# Substitutions in a nanobody against a Thermoplasmatales protein

The target was a bacterial bifunctional deaminase-reductase C-terminal domain-containing protein from unclassified Thermoplasmatales.

Target sequence: MPSRPYIIINVAQSLNGMIAGSMGSRVSISCEEDLKRVDGIRRSVDAILVGANTVINDNPSLTIRGKTGQGPLRIVLDNLLRIPDGSKILDGNVETIIFTSRKDRIIPNARMVVLDEADLQMSNVMEQIYGMGVRRILVEGGRTVINELLTTGLCDEFYVYEGNIIIHDGLPLFQPNKDLRDIVIRKTIIGNGVLYRLDCDKIKGE

Starting nanobody, numbered sequentially along the chain: DVQLVESGGGLVQPGGSLRLSCAASESIFSGFVIAWYRQGPGEQRELVAVIFGSGGTSYADSVKGRFTISRDNAKNMVYLLMSNLRPEDTAVYYCNRLSQNPWGQGTQVTVSS

Co-folded model of the target and the binder:
């Protein structure tokens, strides 16, 4: 088996299972207590990874709140190199790496790892990240990245925060091709929502 | 871009110690990820040690327990303390930002009896 980091997946969803609003629009789902929990995870990992759509739609800083220039290594999967130059993740205060198949654009304040599209498979990307010295990684979205990790079995811990909101016409987190049962290992009330820890093996459907 | 200059290499006997220094031309923010690499004769450059913005450290298996990476942001310095050196550790050592920087000249470490 190729070497890979320990992978923690964390995502927030609405009561009705949506991670974003209409047409992918940003909706605030987490409460303050959940944001503090997420800060704790960010302090415990070497890197945070997101997909390009998360950067485009949410423009996250992926830092530790209240601490300029502090945070884990920031990693973006951006096959087509679509993230804007003005994205917060490109502010230069914390190191940023972009995995892409394109090299026709210079991205300030980030290292580009350019791979052929065939080599942008999640297992190879995780092996490359491991080769950079990363041993613990937090994946905070989006839907495409999370689903790829789950279907390939690249999951050690999986958390879903269910916020106290119903999102109209949103983007669902899960679209399984069969019913899955007995997925939740633990549930914890946090603020006005619920944190679920999910079984990585059972969510894969094995 | 931040320029990084390596120093502190030299000739040392097996079992000896050296401390390498990586001096930055500008302030090193805590969010920067600095790594030490090495390249032995006829070999590819390999990662030796990393210090992350989160404060964590990571080491190649071949140096775990013998090498320690540290940083002093007030002095714009990153260090590699190498202990119990072996002939296999002979290499040119480079420090670099993980995100992107040109390679420096490096500093030669030679372990021989």

All structures and effects described here were computed, and none was measured.

1. G31->P/F52->V was predicted to impair binding severely, leaving no reliable pose. In the starting nanobody, G31 of CDR1 made backbone hydrogen bonds with target G69 and E95, while F52 of CDR2 rested against target D46, G133 and V134. Proline lacks a backbone NH and valine covers less surface than phenylalanine, so either could have been responsible.

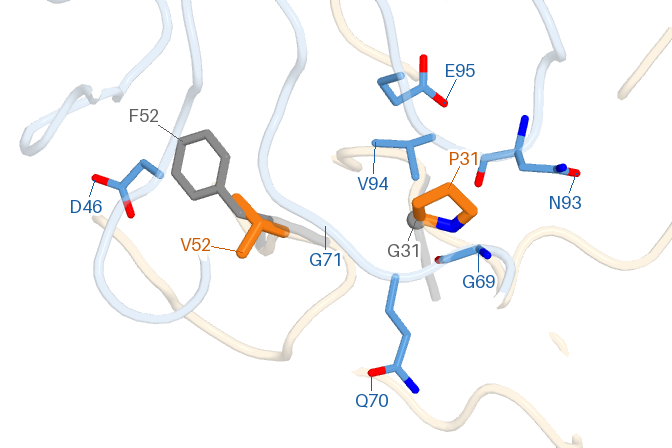
G31->P/F52->V overlaid on the earlier pose near target D46, G69 and E95, with old side chains gray, new ones orange and target residues blue. Throughout, dashed lines are the polar contacts of just the one model drawn; the text counts only contacts that most of the models share.

2. S99->L, in CDR3, was predicted to improve binding. Serine had only grazed target R111, whereas leucine packed against I97, R111, V113 and M132. A greasy side chain probably suited this largely nonpolar patch better than a small hydroxyl. The variant became the incumbent, the design to beat.

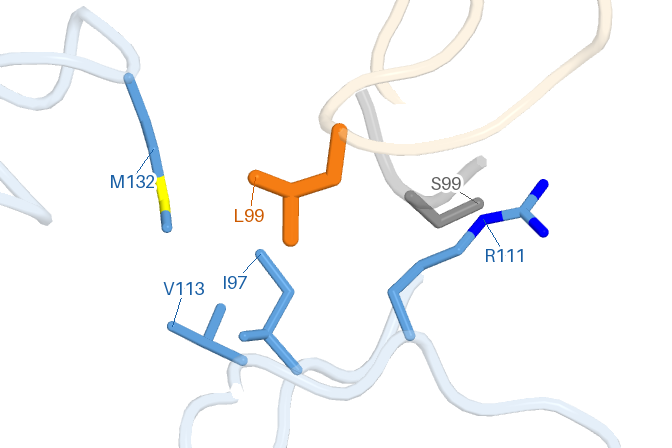
S99->L beside target I97, R111, V113 and M132, with the old binder overlaid on the new pose.

3. F52->I/Y59->Q, both in CDR2, was expected to reduce affinity sharply. No dependable pose emerged. Y59 had scarcely reached target R135, so losing the F52 ring from target D46, G133 and V134 was the likelier cause, although the substitutions were not separated.

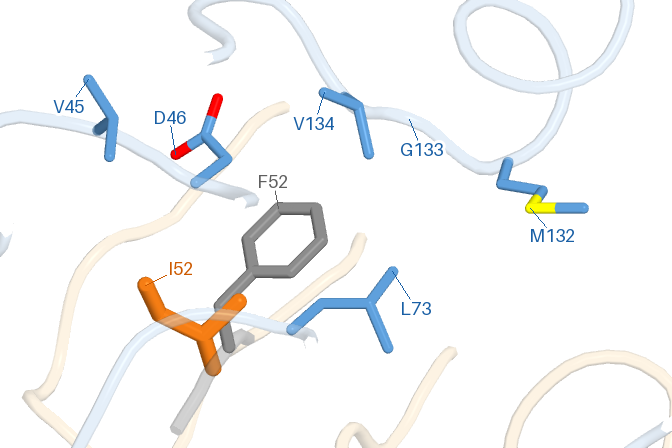
F52->I overlaid on the earlier pose near target D46, G133 and V134.

4. R97->K, in CDR3, was predicted to destabilize the complex greatly. Arginine had formed a salt bridge with target E95 and packed against target R111 despite their like charges. Lysine kept only a faint contact with E95. Positive charge alone was apparently insufficient without arginine's reach and flat guanidinium group.

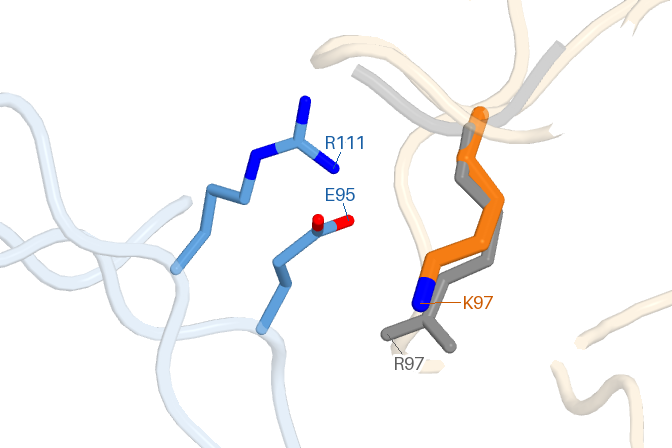
R97->K beside target E95 and R111.

5. With S30->R in CDR1, binding was predicted to be badly impaired, and the nanobody could not be placed with confidence. Serine had hydrogen-bonded to the backbone of target G69. A long, charged side chain may have fitted poorly against that loop.

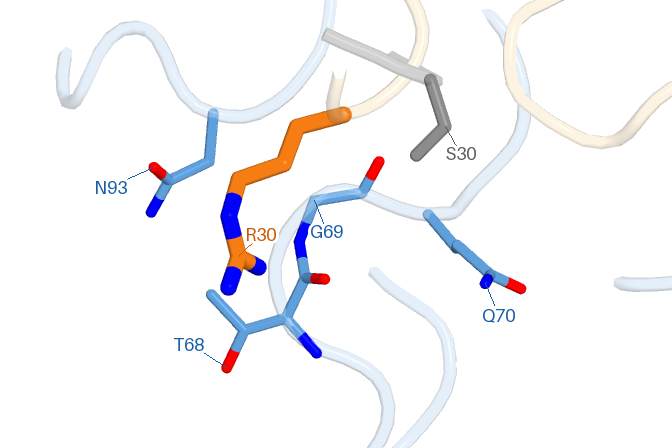
S30->R overlaid on the earlier pose near target G69 and Q70.

6. G53->S/R97->Y was expected to reduce affinity drastically, and it gave no trustworthy pose. G53, in CDR2, had only brushed target Q70 and G71. Tyrosine could not replace the salt bridge from R97 to target E95, which, given round 4, made it the stronger suspect.

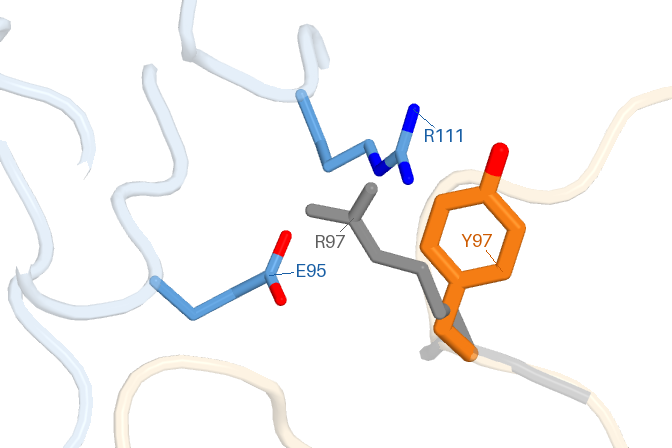
R97->Y overlaid on the earlier pose near target E95 and R111.

7. S30->I/G56->N was predicted to stabilize the complex. I30 traded serine's hydrogen bond for packing against target G69 and Q70. In CDR2, where G56 had made no lasting contact, asparagine hydrogen-bonded to the backbone of target R43 and V45, a natural role for an amide. Either substitution might have supplied the gain, and both joined the incumbent.

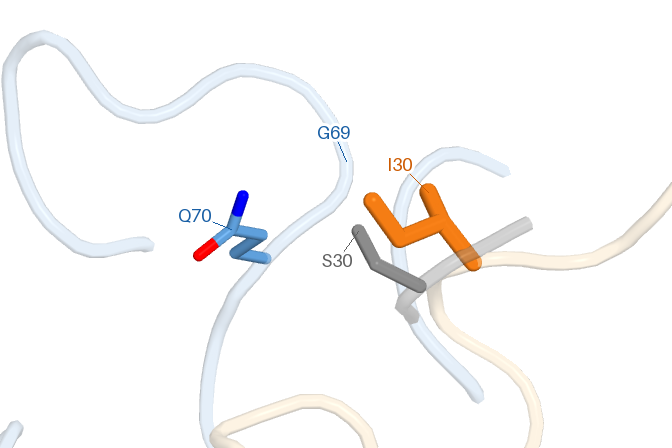
S30->I beside target G69 and Q70.

8. A large drop in affinity was expected from S58->D in CDR2. Serine had hydrogen-bonded to the backbone of target G133, and with aspartate the pose became uncertain. A carboxylate cannot donate to a backbone carbonyl, and it may also have been repelled by target D46.

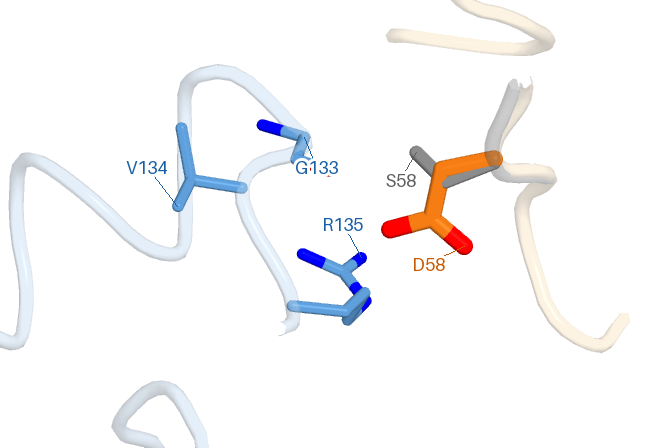
S58->D overlaid on the earlier pose near target G133, V134 and R135.

9. F52->L/N56->H was predicted to impair binding heavily, with no convincing pose. It removed both the ring lying against target D46, G133 and V134 and the amide bonded to target R43 and V45. Leucine preserves hydrophobicity but not a flat shape, though the bulkier histidine could also have been at fault.

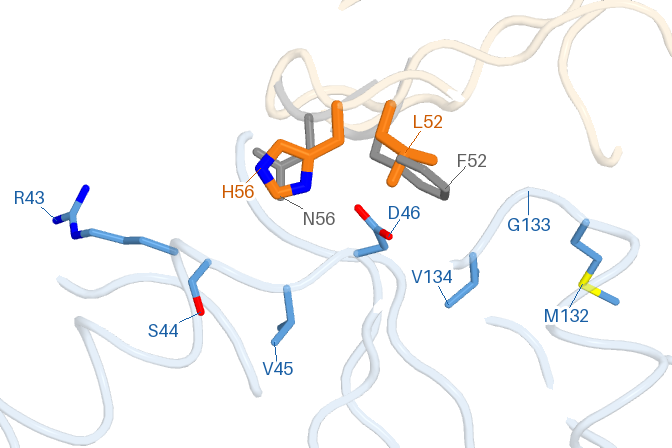
F52->L/N56->H near target R43, V45, D46, G133 and V134.

10. G31->R/G53->Y was predicted to destabilize the complex markedly. R31 bonded to the backbone of target G92 in place of glycine's bonds to G69 and E95, and Y53 packed against target Q70, G71 and P72. Binder F32 and L47 gained packing, but binder V33 left target E95 and binder S54 lost its backbone bond to target G71. The large side chains seemed to displace close backbone pairing.

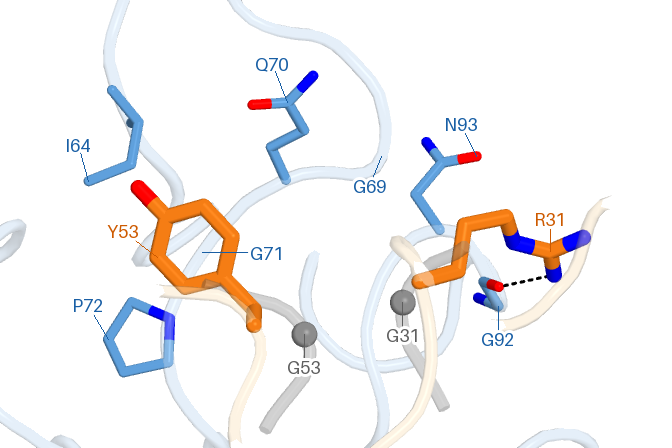
G31->R/G53->Y near target G69, Q70, G71, P72 and G92.

11. F32->L/G53->M was expected to reduce affinity. L32, in CDR1, packed against target E95, which phenylalanine had hardly met, and M53 reached target Q70, L73 and V94. However, binder I30 lost target Q70, and binder L98 lost target L73 and I97. These losses may have outweighed the local gains.

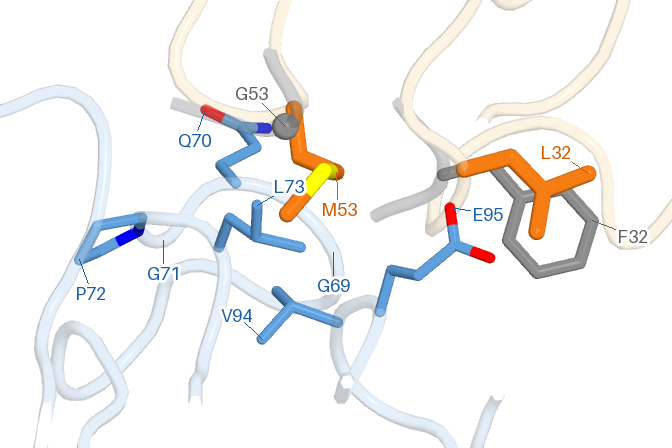
F32->L/G53->M near target Q70, L73, V94 and E95.

12. For V50->L/L99->F, the prediction was a severe impairment of binding, without a reliable pose. V50, in CDR2, had sat against target G133, and L99 against target I97, R111 and M132. Both replacements were larger, so crowding at either site was plausible.

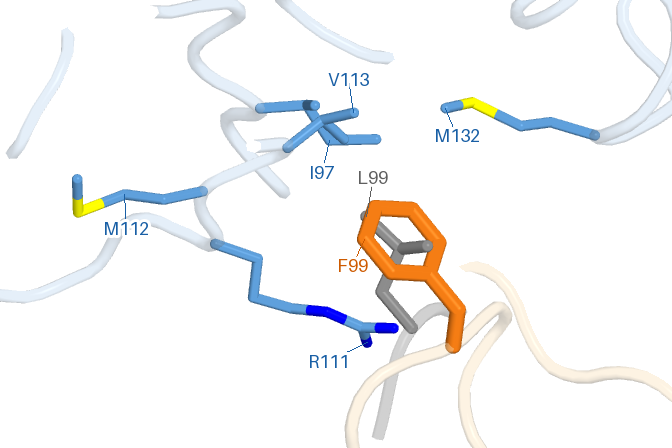
L99->F near target I97, R111, V113 and M132.

13. G53->S/S58->N was expected to enhance affinity. S53 added a hydrogen bond to the backbone of target G71. N58 kept the bond to target G133, formed another with D46 and packed against R135. Binder N56 also gained a bond to target D46, while binder V33 lost its packing on target E95. Small neutral donors seemed well matched to these acceptors, though neither substitution was tested alone. Both were carried forward, and the result cast further suspicion on R97->Y in round 6.

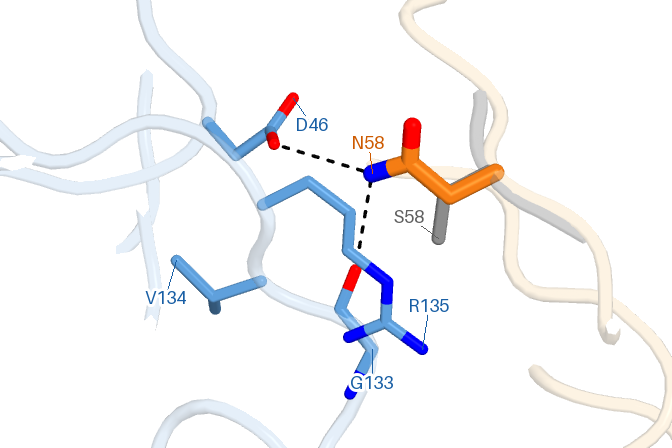
S58->N beside target D46, G133 and R135.

14. S54->N/Q100->G was predicted to leave binding essentially unchanged. N54, in CDR2, retained serine's backbone bond and packing with target G71 and added a hydrogen bond to the backbone of V45. CDR3 position 100 only skimmed target R111 with either residue. The incumbent stayed.

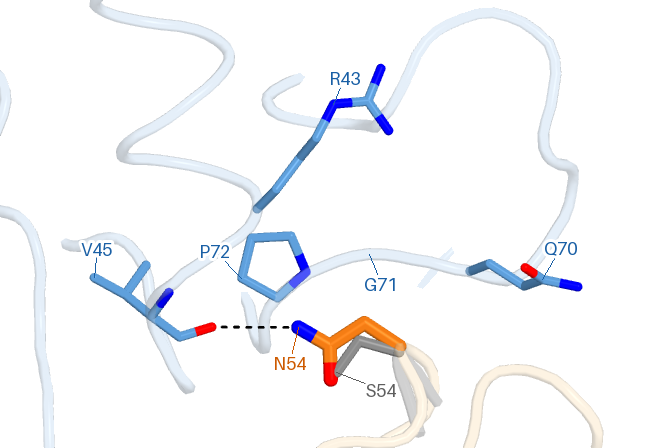
S54->N beside target V45 and G71.

15. F52->N/Q100->D was predicted to destabilize the complex profoundly, and no credible pose remained. F52 had by now packed against target L73 as well as D46, G133 and V134, a surface that a small amide would cover poorly. Q100 was peripheral, but an effect of the new negative charge could not be excluded.

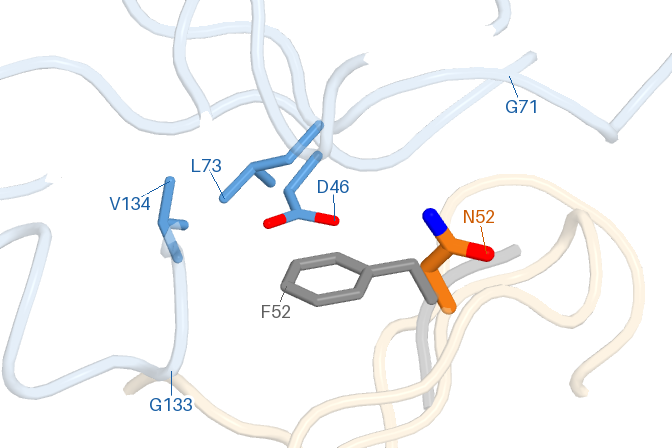
F52->N overlaid on the earlier pose near target D46, L73, G133 and V134.

16. S54->N alone was expected to leave affinity about the same, and it was not retained. Asparagine again preserved the contacts with target G71 and bonded to the backbone of V45. The extra bond may merely have repaid the cost of shedding water.

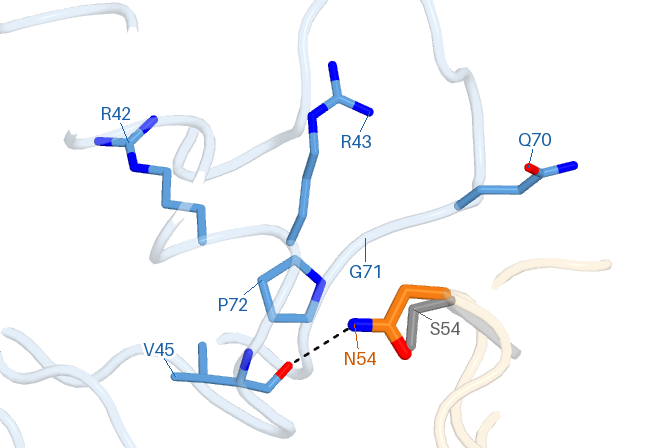
S54->N near target R43, V45 and G71.

17. S54->L was predicted to impair binding greatly, leaving the pose in doubt. Serine had lain against target G71, backbone to backbone. Since asparagine was tolerated, leucine's nonpolar bulk was probably ill suited to this stretch of polar backbone.

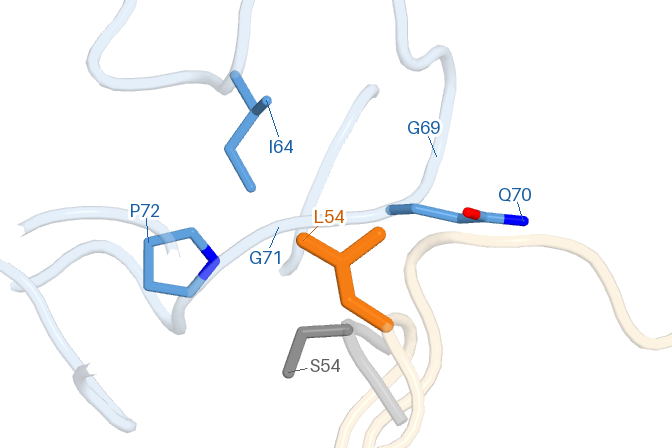
S54->L overlaid on the earlier pose near target Q70, G71 and P72.

18. L98->I, in CDR3, was predicted to have little effect on the stability of the complex, so the incumbent stood. Leucine had packed against target L73, I97 and M132, whereas isoleucine kept only L73. The contacts did not explain why this cost so little.

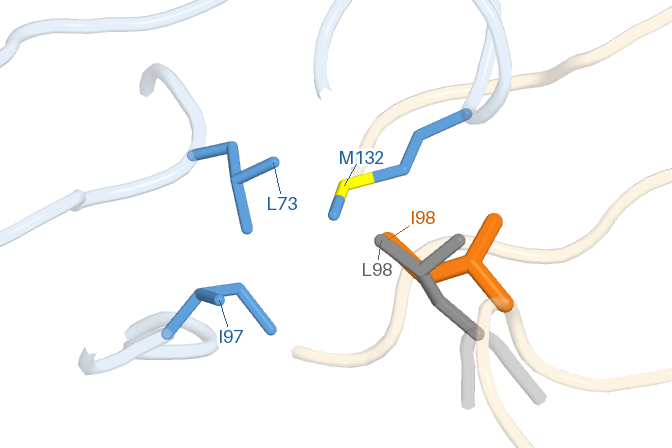
L98->I beside target L73, I97 and M132.

The best design was the incumbent from round 13, carrying S30->I/G53->S/G56->N/S58->N/S99->L. It had a confidently modelled interface and was predicted to bind far better than the starting nanobody.

Final sequence: DVQLVESGGGLVQPGGSLRLSCAASESIFIGFVIAWYRQGPGEQRELVAVIFSSGNTNYADSVKGRFTISRDNAKNMVYLLMSNLRPEDTAVYYCNRLLQNPWGQGTQVTVSS

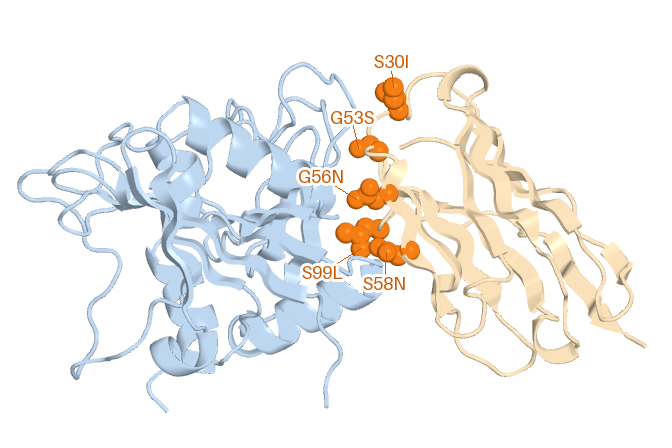
The final complex, with the target pale blue, the binder pale orange and the side chains that differ from the start as orange spheres.

Against this target, the predictions favored a polar CDR2 built around an aromatic ring. Binder F52 covered target D46, L73, G133 and V134, and every variant lacking it fared much worse, though always with a second substitution. Around it, small neutral hydrogen-bonding residues were preferred: serine at 53 and serine or asparagine at 54 facing target G71, and asparagines at 56 and 58 facing target V45, D46 and G133.

In CDR3, the predictions favored arginine at 97 for the salt bridge to target E95, leucine or isoleucine at 98 against target L73, and leucine at 99 against target I97, R111 and M132. In CDR1, they favored keeping G31, whose backbone paired with target E95.

They disfavored lysine at binder position 97, arginine at 30, aspartate at 58 and leucine at 54. On the weaker evidence of paired substitutions, they also argued against replacing G31, placing bulky residues at 53, and enlarging 50 and 99 together.